Interviewer: What chemical problem does this site pose?

Designer: The target, an invasion associated locus B family protein from Pseudomonadota, presents a strand between a largely polar loop and a helix with an exposed methionine. A binder has to satisfy hydrogen-bonding groups while covering greasy surface nearby. All structures and binding effects here are computed predictions, not measurements.

Interviewer: The target sequence is: MIRQITTMIAFAAMLVGSSVAHAQDQVTDDGQQAEQNSAPAAPLWLTTCSNQLQTERLLCEFSQSIVLRQGNQSQRVSTASFTRVAGQSETNAVFTLPNGVSLPEAVKVLIDDKQVGTLKWQSCDGGGCYADSQVDANWLKALRAGKTMTANLKARDGRDLSFSFQLAGISKAEAMLPAAR

The starting 70-residue minibinder is: MKFLLKLNVDLPEGTSKEEIKELIREFREQNPGAEIKEIVKTKDRLVILFYAERISLRFKPFEYSVTLLQ

Folding the sequences together gives this model.
Amino acid sequence: MIRQITTMIAFAAMLVGSSVAHAQDQVTDDGQQAEQNSAPAAPLWLTTCSNQLQTERLLCEFSQSIVLRQGNQSQRVSTASFTRVAGQSETNAVFTLPNGVSLPEAVKVLIDDKQVGTLKWQSCDGGGCYADSQVDANWLKALRAGKTMTANLKARDGRDLSFSFQLAGISKAEAMLPAAR
Amino acid sequence: MKFLLKLNVDLPEGTSKEEIKELIREFREQNPGAEIKEIVKTKDRLVILFYAERISLRFKPFEYSVTLLQ
Repeated sequence: MIRQITTMIAFAAMLVGSSVAHAQDQVTDDGQQAEQNSAPAAPLWLTTCSNQLQTERLLCEFSQSIVLRQGNQSQRVSTASFTRVAGQSETNAVFTLPNGVSLPEAVKVLIDDKQVGTLKWQSCDGGGCYADSQVDANWLKALRAGKTMTANLKARDGRDLSFSFQLAGISKAEAMLPAAR
Repeated sequence: MKFLLKLNVDLPEGTSKEEIKELIREFREQNPGAEIKEIVKTKDRLVILFYAERISLRFKPFEYSVTLLQ
């Protein structure tokens, strides 16, 4: 499926993707060292807030995507997204995960190997399968303090699948919002 | 800590120069500690690139978004 369902994610990936393809060939020949190209990495969490016309609420979204690269091509495999209205405490998670998953089994979410929540499957389309949950206080505390968030799920054939997201930067993005009232 | 932010404001057709000046004045009033790096106006958008410690934005009747760049 080639739908651009991940429009928000495309902004960050587009900036990085175009430069990466050009640099790949020259780096790996002789040095087994990872050459760190000098440009600073883009933020891992794409953060955007927008107003709602019918209300004066500012809706914020923090998202990170996992991209698989094979040769010249790249494909978004999964996305973790959190939404919150600025000034409020309720946070929702929506994860986009690949097709071919076992729907009777919920998605387990762990931070640093400790389970913080589960996601319920909502729907699938050509862009993947979507699972969501409210984010409780324990999960929020772990998001701020943790390093790695992992989504664990089952493939249709019974294999275990894991997708890992790096939490660096998410506390910084949250800090720009007004405190909850 | 200061963040690098980009404010995009959608400008409806017919938005006057006076309304745009008022938008910029309101932005400065709402964000007195912000360090504006660039203001760009196009046919249908006002873009403000700025540093700030947090956001405080209320612009009626405009649609707008702010993106964290750094």

What does the binder swap K41E do to the interaction?

Designer: Nothing notable; the interaction is predicted to hold. Position 41, on the binder's second strand, makes no steady target contact with either charge. The starting design remains the current lead.

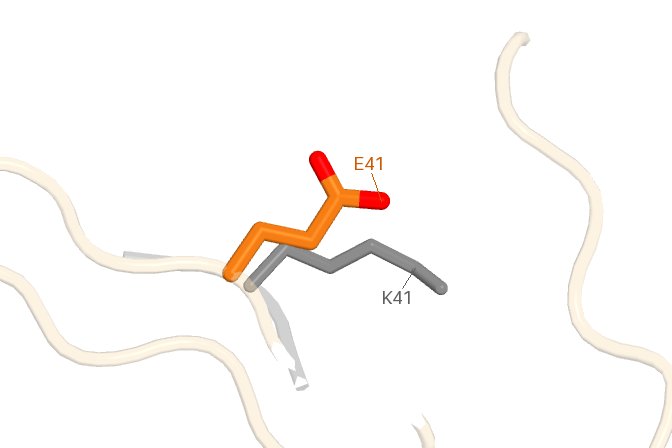
Close-up of K41E, with the old side chain gray and the new one orange; target residues, blue in close-ups, are too distant to appear. Only one of the repeated predictions is pictured each time, with dashes for its possible hydrogen bonds; the description keeps to bonds found in a majority of the models.

Interviewer: How would you characterise S65T?

Designer: Neutral: predicted binding is about the same, so it isn't kept. On the binder's fourth strand, serine rests against target S50. Threonine hydrogen-bonds to S50 and touches target T48, but binder T67 trades its hydrogen bond to T48 for packing, so the changes may cancel.

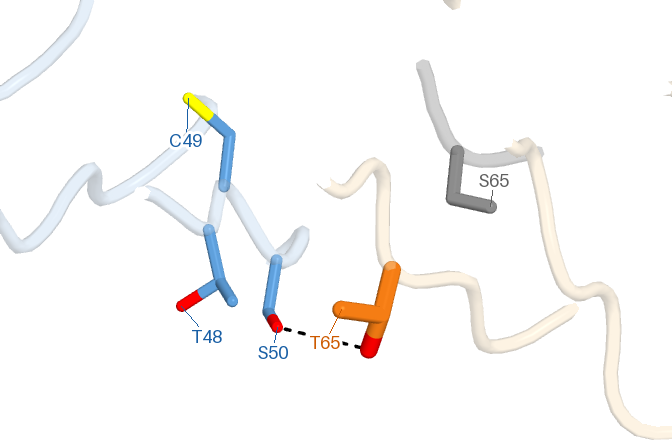
S65T with target T48, C49 and S50.

Interviewer: Good or bad for binding: E63R?

Designer: Good, by prediction, and this candidate becomes the current lead. Both side chains at this loop position lie against target L53. The binder shifts, but the contacts don't explain the gain.

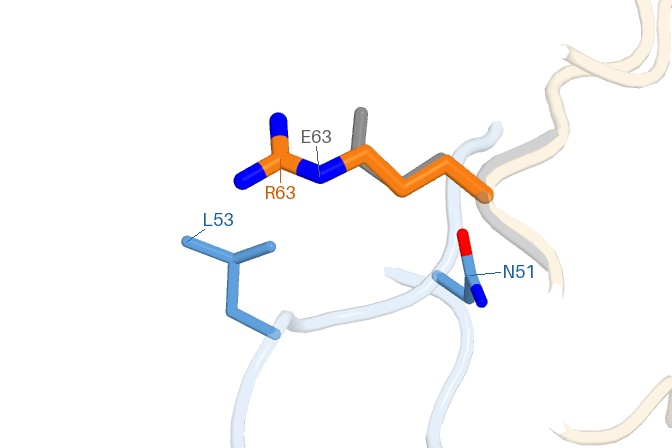
E63R with target N51 and L53, the old binder laid onto the new pose.

Interviewer: Does a candidate with I39W, F62Y, R63F and S65N gain or lose affinity?

Designer: It loses a great deal of predicted affinity. F63 only grazes target N51 and Q52, where arginine leaned on L53. Binder Y62 keeps its backbone bond to target N51, N65 touches target T48 and S50, and W39 brushes target I2. Losing arginine may matter, but no swap is isolated.

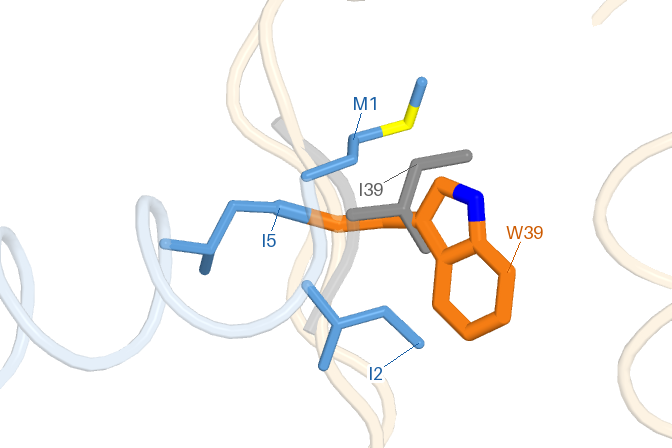
I39W with target M1, I2 and I5, the old binder laid onto the new pose.

Interviewer: With R54K, R58L, R63A and L69V, would the binder hold on more or less firmly?

Designer: Far less firmly, the predictions say. Among these loop swaps, R58L removes a salt bridge to target E56, and R63A shortens a side chain while still touching target L53. Positions 54 and 69 keep only glancing contacts. Losing two positive charges plausibly contributes.

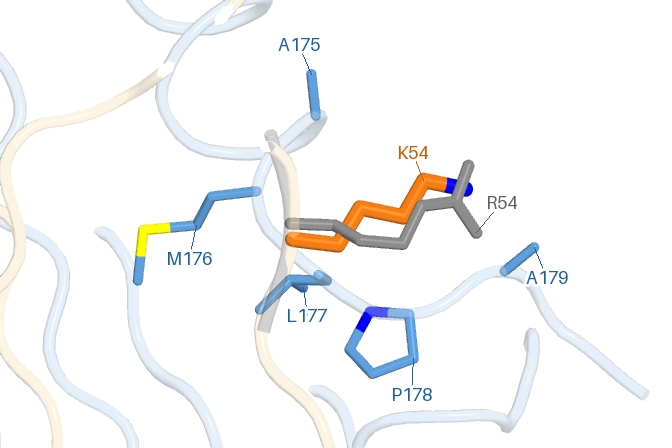
R54K with target A175 through A179, the old binder laid onto the new pose.

Interviewer: Is S65T favourable or unfavourable now that the binder carries R63?

Designer: Neither; it looks neutral in the predictions and is left out. T65 again bonds to target S50 while binder T67 loses its bond to target T48. Binder R54 also reaches the backbone of target L177, without evident benefit.

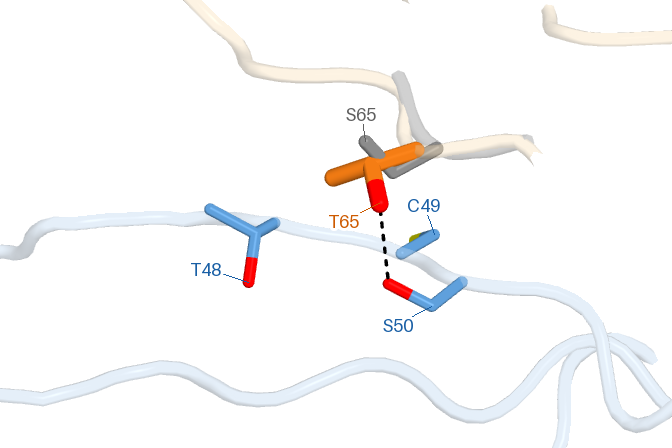
S65T with target T48, C49 and S50, the old binder laid onto the new pose.

Interviewer: What do M1E, F3P, Y64F and S65T do to the interaction?

Designer: They loosen the modelled interaction. Binder positions 1 and 3 let go of the target helix, where they had covered K172, A175 and M176, and proline may also disturb the first strand. F64 retains tyrosine's contacts, and T65 bonds to target S50. The lost helix coverage is a possible cause.

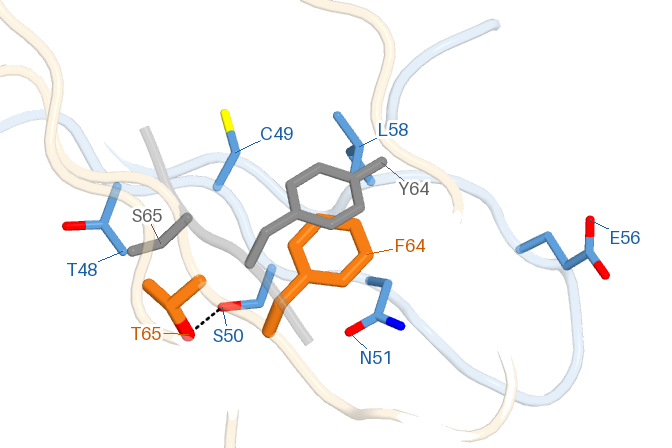
Y64F and S65T with target T48 through N51, E56 and L58.

Interviewer: Characterise the effect of E38Q, R63E, Y64W and V66T.

Designer: Strongly unfavourable: predicted binding suffers, and the complex is too uncertain for its contacts to be read. In the current lead, Y64 and V66 pair with the backbone of target N51 and C49. A bulkier ring or polar threonine might disturb that pairing, and R63E undoes an earlier gain.

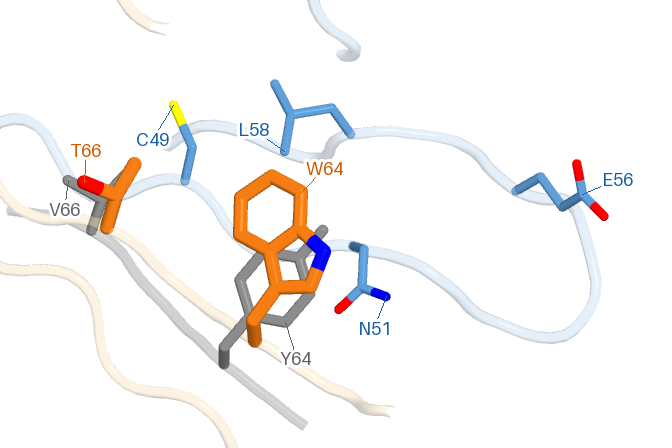
Y64W and V66T with target C49, N51, E56 and L58.

Interviewer: Is K60D good or bad for binding?

Designer: Very bad, as computed. The binder's loop lysine lies against target E56 and forms a salt bridge with it. Aspartate gives that up and hydrogen-bonds to target N51 as the pose shifts. In this setting, the new bond apparently fails to replace the charge pair.

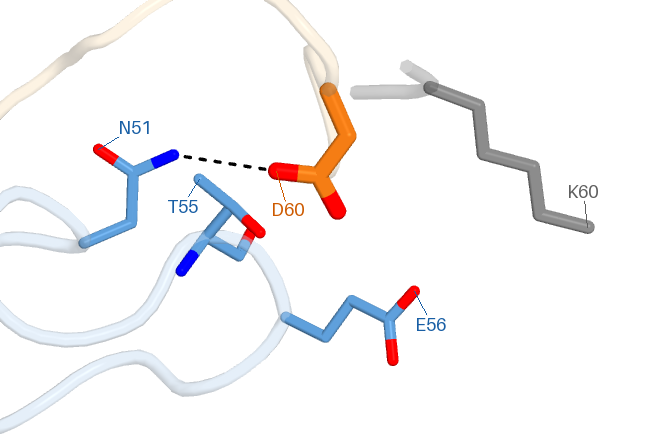
K60D with target N51, T55 and E56.

Interviewer: Does combining K41E, K43D, K60D and P61R raise or lower affinity?

Designer: It raises predicted affinity, and all four swaps enter the current lead. The lysine's salt bridge still disappears, but D60 now sits against target T55 with a backbone hydrogen bond. Binder R63 moves its packing from target L53 to Q52 and T55, and binder D10 bonds to Q52. The other three swapped residues make no steady target contact. Replacing proline may let the loop settle differently, though that is an inference; the effect of K60D evidently depends on its company.

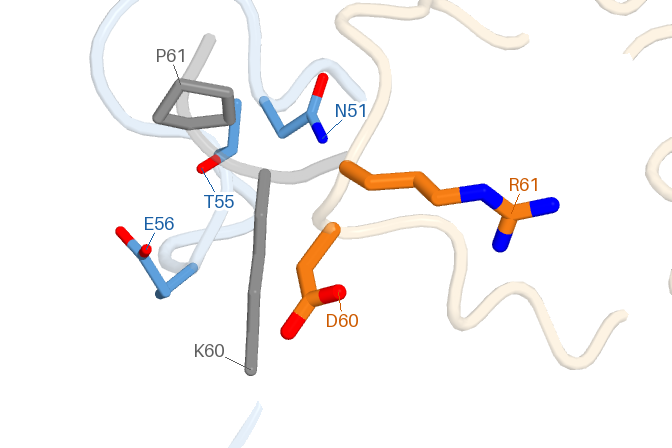
K60D and P61R with target N51, T55 and E56.

Interviewer: Would M1I, L5I, F62Y and R63F make the grip firmer or weaker?

Designer: Much weaker, by prediction. R63 hydrogen-bonds to the backbone of target Q52 and L53, which a phenylalanine ring cannot do, and F63 merely skims that loop. Binder I1 also loses target K172, while I5 still meets target M176 and Y62 keeps its backbone bond. Arginine's loss is again a suspect, though not the only one.

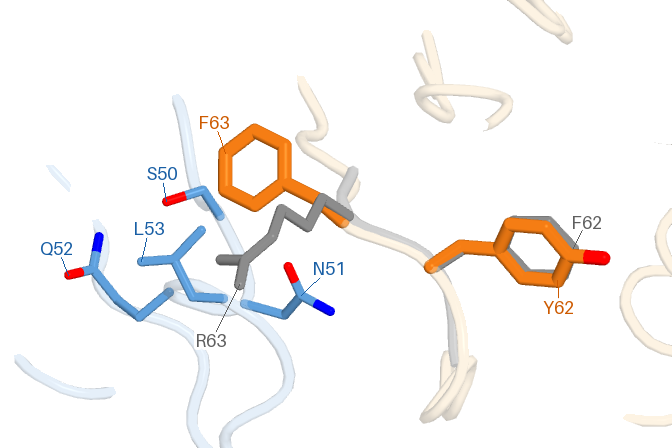
R63F and F62Y with target S50 through L53, the old binder laid onto the new pose.

Interviewer: Are T42N, Y64Q, T67Y and L69F favourable or unfavourable together?

Designer: Highly unfavourable in the predictions, with no reliable placement of the binder. The current lead has Y64 against target N51 and L58, and T67 bonded to target T48. Removing one ring and adding another along this strand could spoil the fit, but that is conjecture.

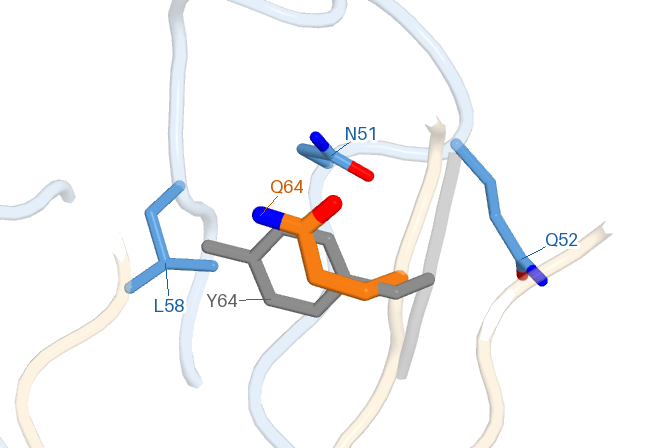
Y64Q with target N51, Q52 and L58, the variant laid onto the earlier design's pose.

Interviewer: What happens to the interaction with F3T, R54K, Y64F and L68A?

Designer: Nothing notable; it is expected to hold, and the current lead stays. The smaller T3 and A68 cover less surface but still touch target M176, and F64 keeps tyrosine's contacts. Binder K54 bonds to the backbone of target A175 and L177, and binder I55 gains contacts with target C49 and M176, perhaps compensating.

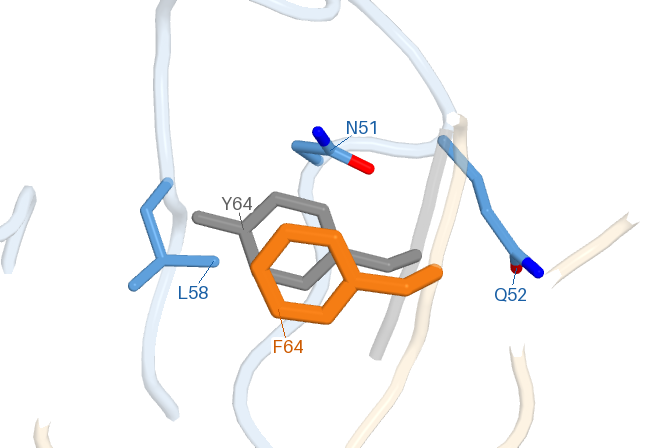
Y64F with target N51, Q52 and L58.

Interviewer: How would you characterise F3T, Y64F, S65T and L68A?

Designer: Favourable: predicted binding improves, making this the current lead. T65 both touches and bonds to target S50, while A68 gives up its packing but keeps its backbone pairing with target T47. Binder R54 engages target L177 and P178, and binder I55 meets target C49. This differs from the previous candidate only in having R54 and T65. Since S65T alone was neutral earlier, the benefit probably depends on the combination.

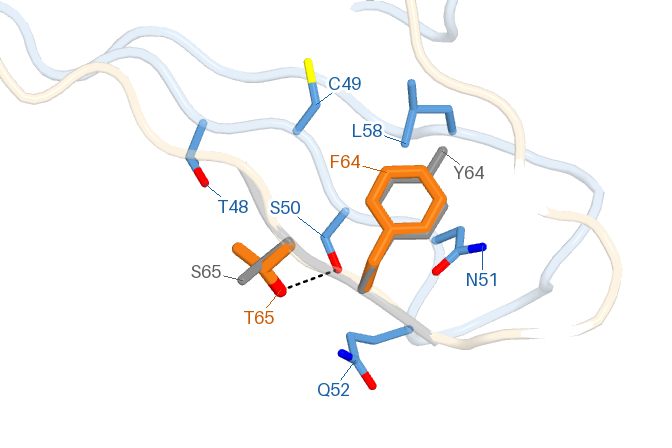
Y64F and S65T with target T48 through Q52 and L58, the old binder laid onto the new pose.

Interviewer: Good or bad for binding: F64Q?

Designer: Bad, as modelled. Glutamine preserves the backbone bonds to target N51 but loses the ring's packing against N51 and L58. Binder L57 and F59 pick up contacts, while hydrogen bonds to target S50, Q52 and T55 disappear. This single swap suggests that the ring both covers hydrophobic surface and helps position its neighbours.

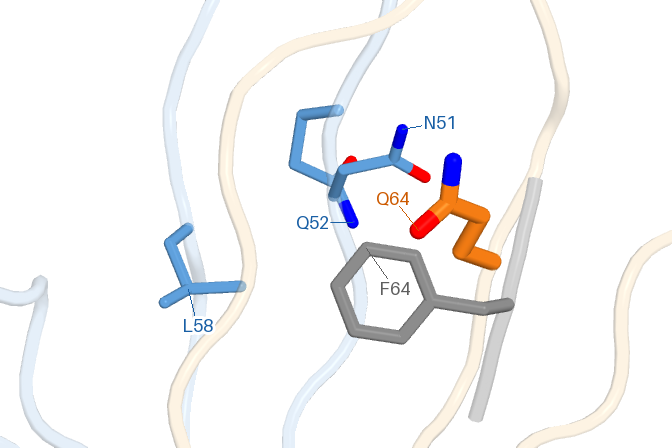
F64Q with target N51, Q52 and L58.

Interviewer: Is affinity gained or lost with A52I, F62Y, F64L and A68I?

Designer: Much predicted affinity is lost. Binder L64 touches target N51 but no longer L58, and binder D10 and R54 lose hydrogen bonds. I68 adds packing against target T47 and M176, I52 makes no steady contact, and Y62 keeps its backbone bond. Leucine may be too short to replace the ring, though the blame can't be separated.

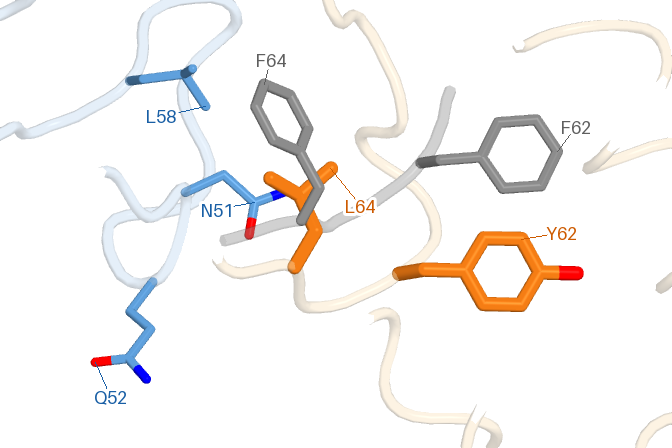
F64L and F62Y with target N51, Q52 and L58.

Interviewer: Which candidate is best overall?

Designer: The one carrying F3T, K41E, K43D, K60D, P61R, E63R, Y64F, S65T and L68A. It is predicted to bind far better than the start, with a confidently modelled interface. Its sequence is: MKTLLKLNVDLPEGTSKEEIKELIREFREQNPGAEIKEIVETDDRLVILFYAERISLRFDRFRFTVTALQ

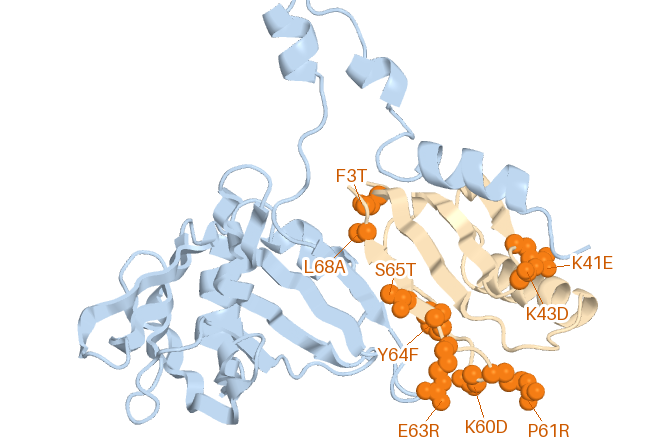
The whole final complex, target pale blue and binder pale orange, with side chains that differ from the start as orange spheres.

Interviewer: What does this target want from a binder?

Designer: The predictions favour a paired strand, with binder positions 64, 66 and 68 bonding to the backbone of target N51, C49 and T47. Position 64 suits phenylalanine or tyrosine against target L58, small hydroxyl side chains at 65 and 67 suit target S50 and T48, and alanine can suffice at 68. Arginine at 63 engages the target's polar loop, supported by binder D10 and D60. On the other side, binder T3, L5, R54 and I55 cover the patch around target M176 and P178.

They disfavour glutamine at 64, glutamate at 63, and K60D without its accompanying swaps. Proline at 3, leucine at 58, tyrosine at 62, phenylalanine or alanine at 63, and leucine or tryptophan at 64 also warrant caution, though each appears only alongside other changes.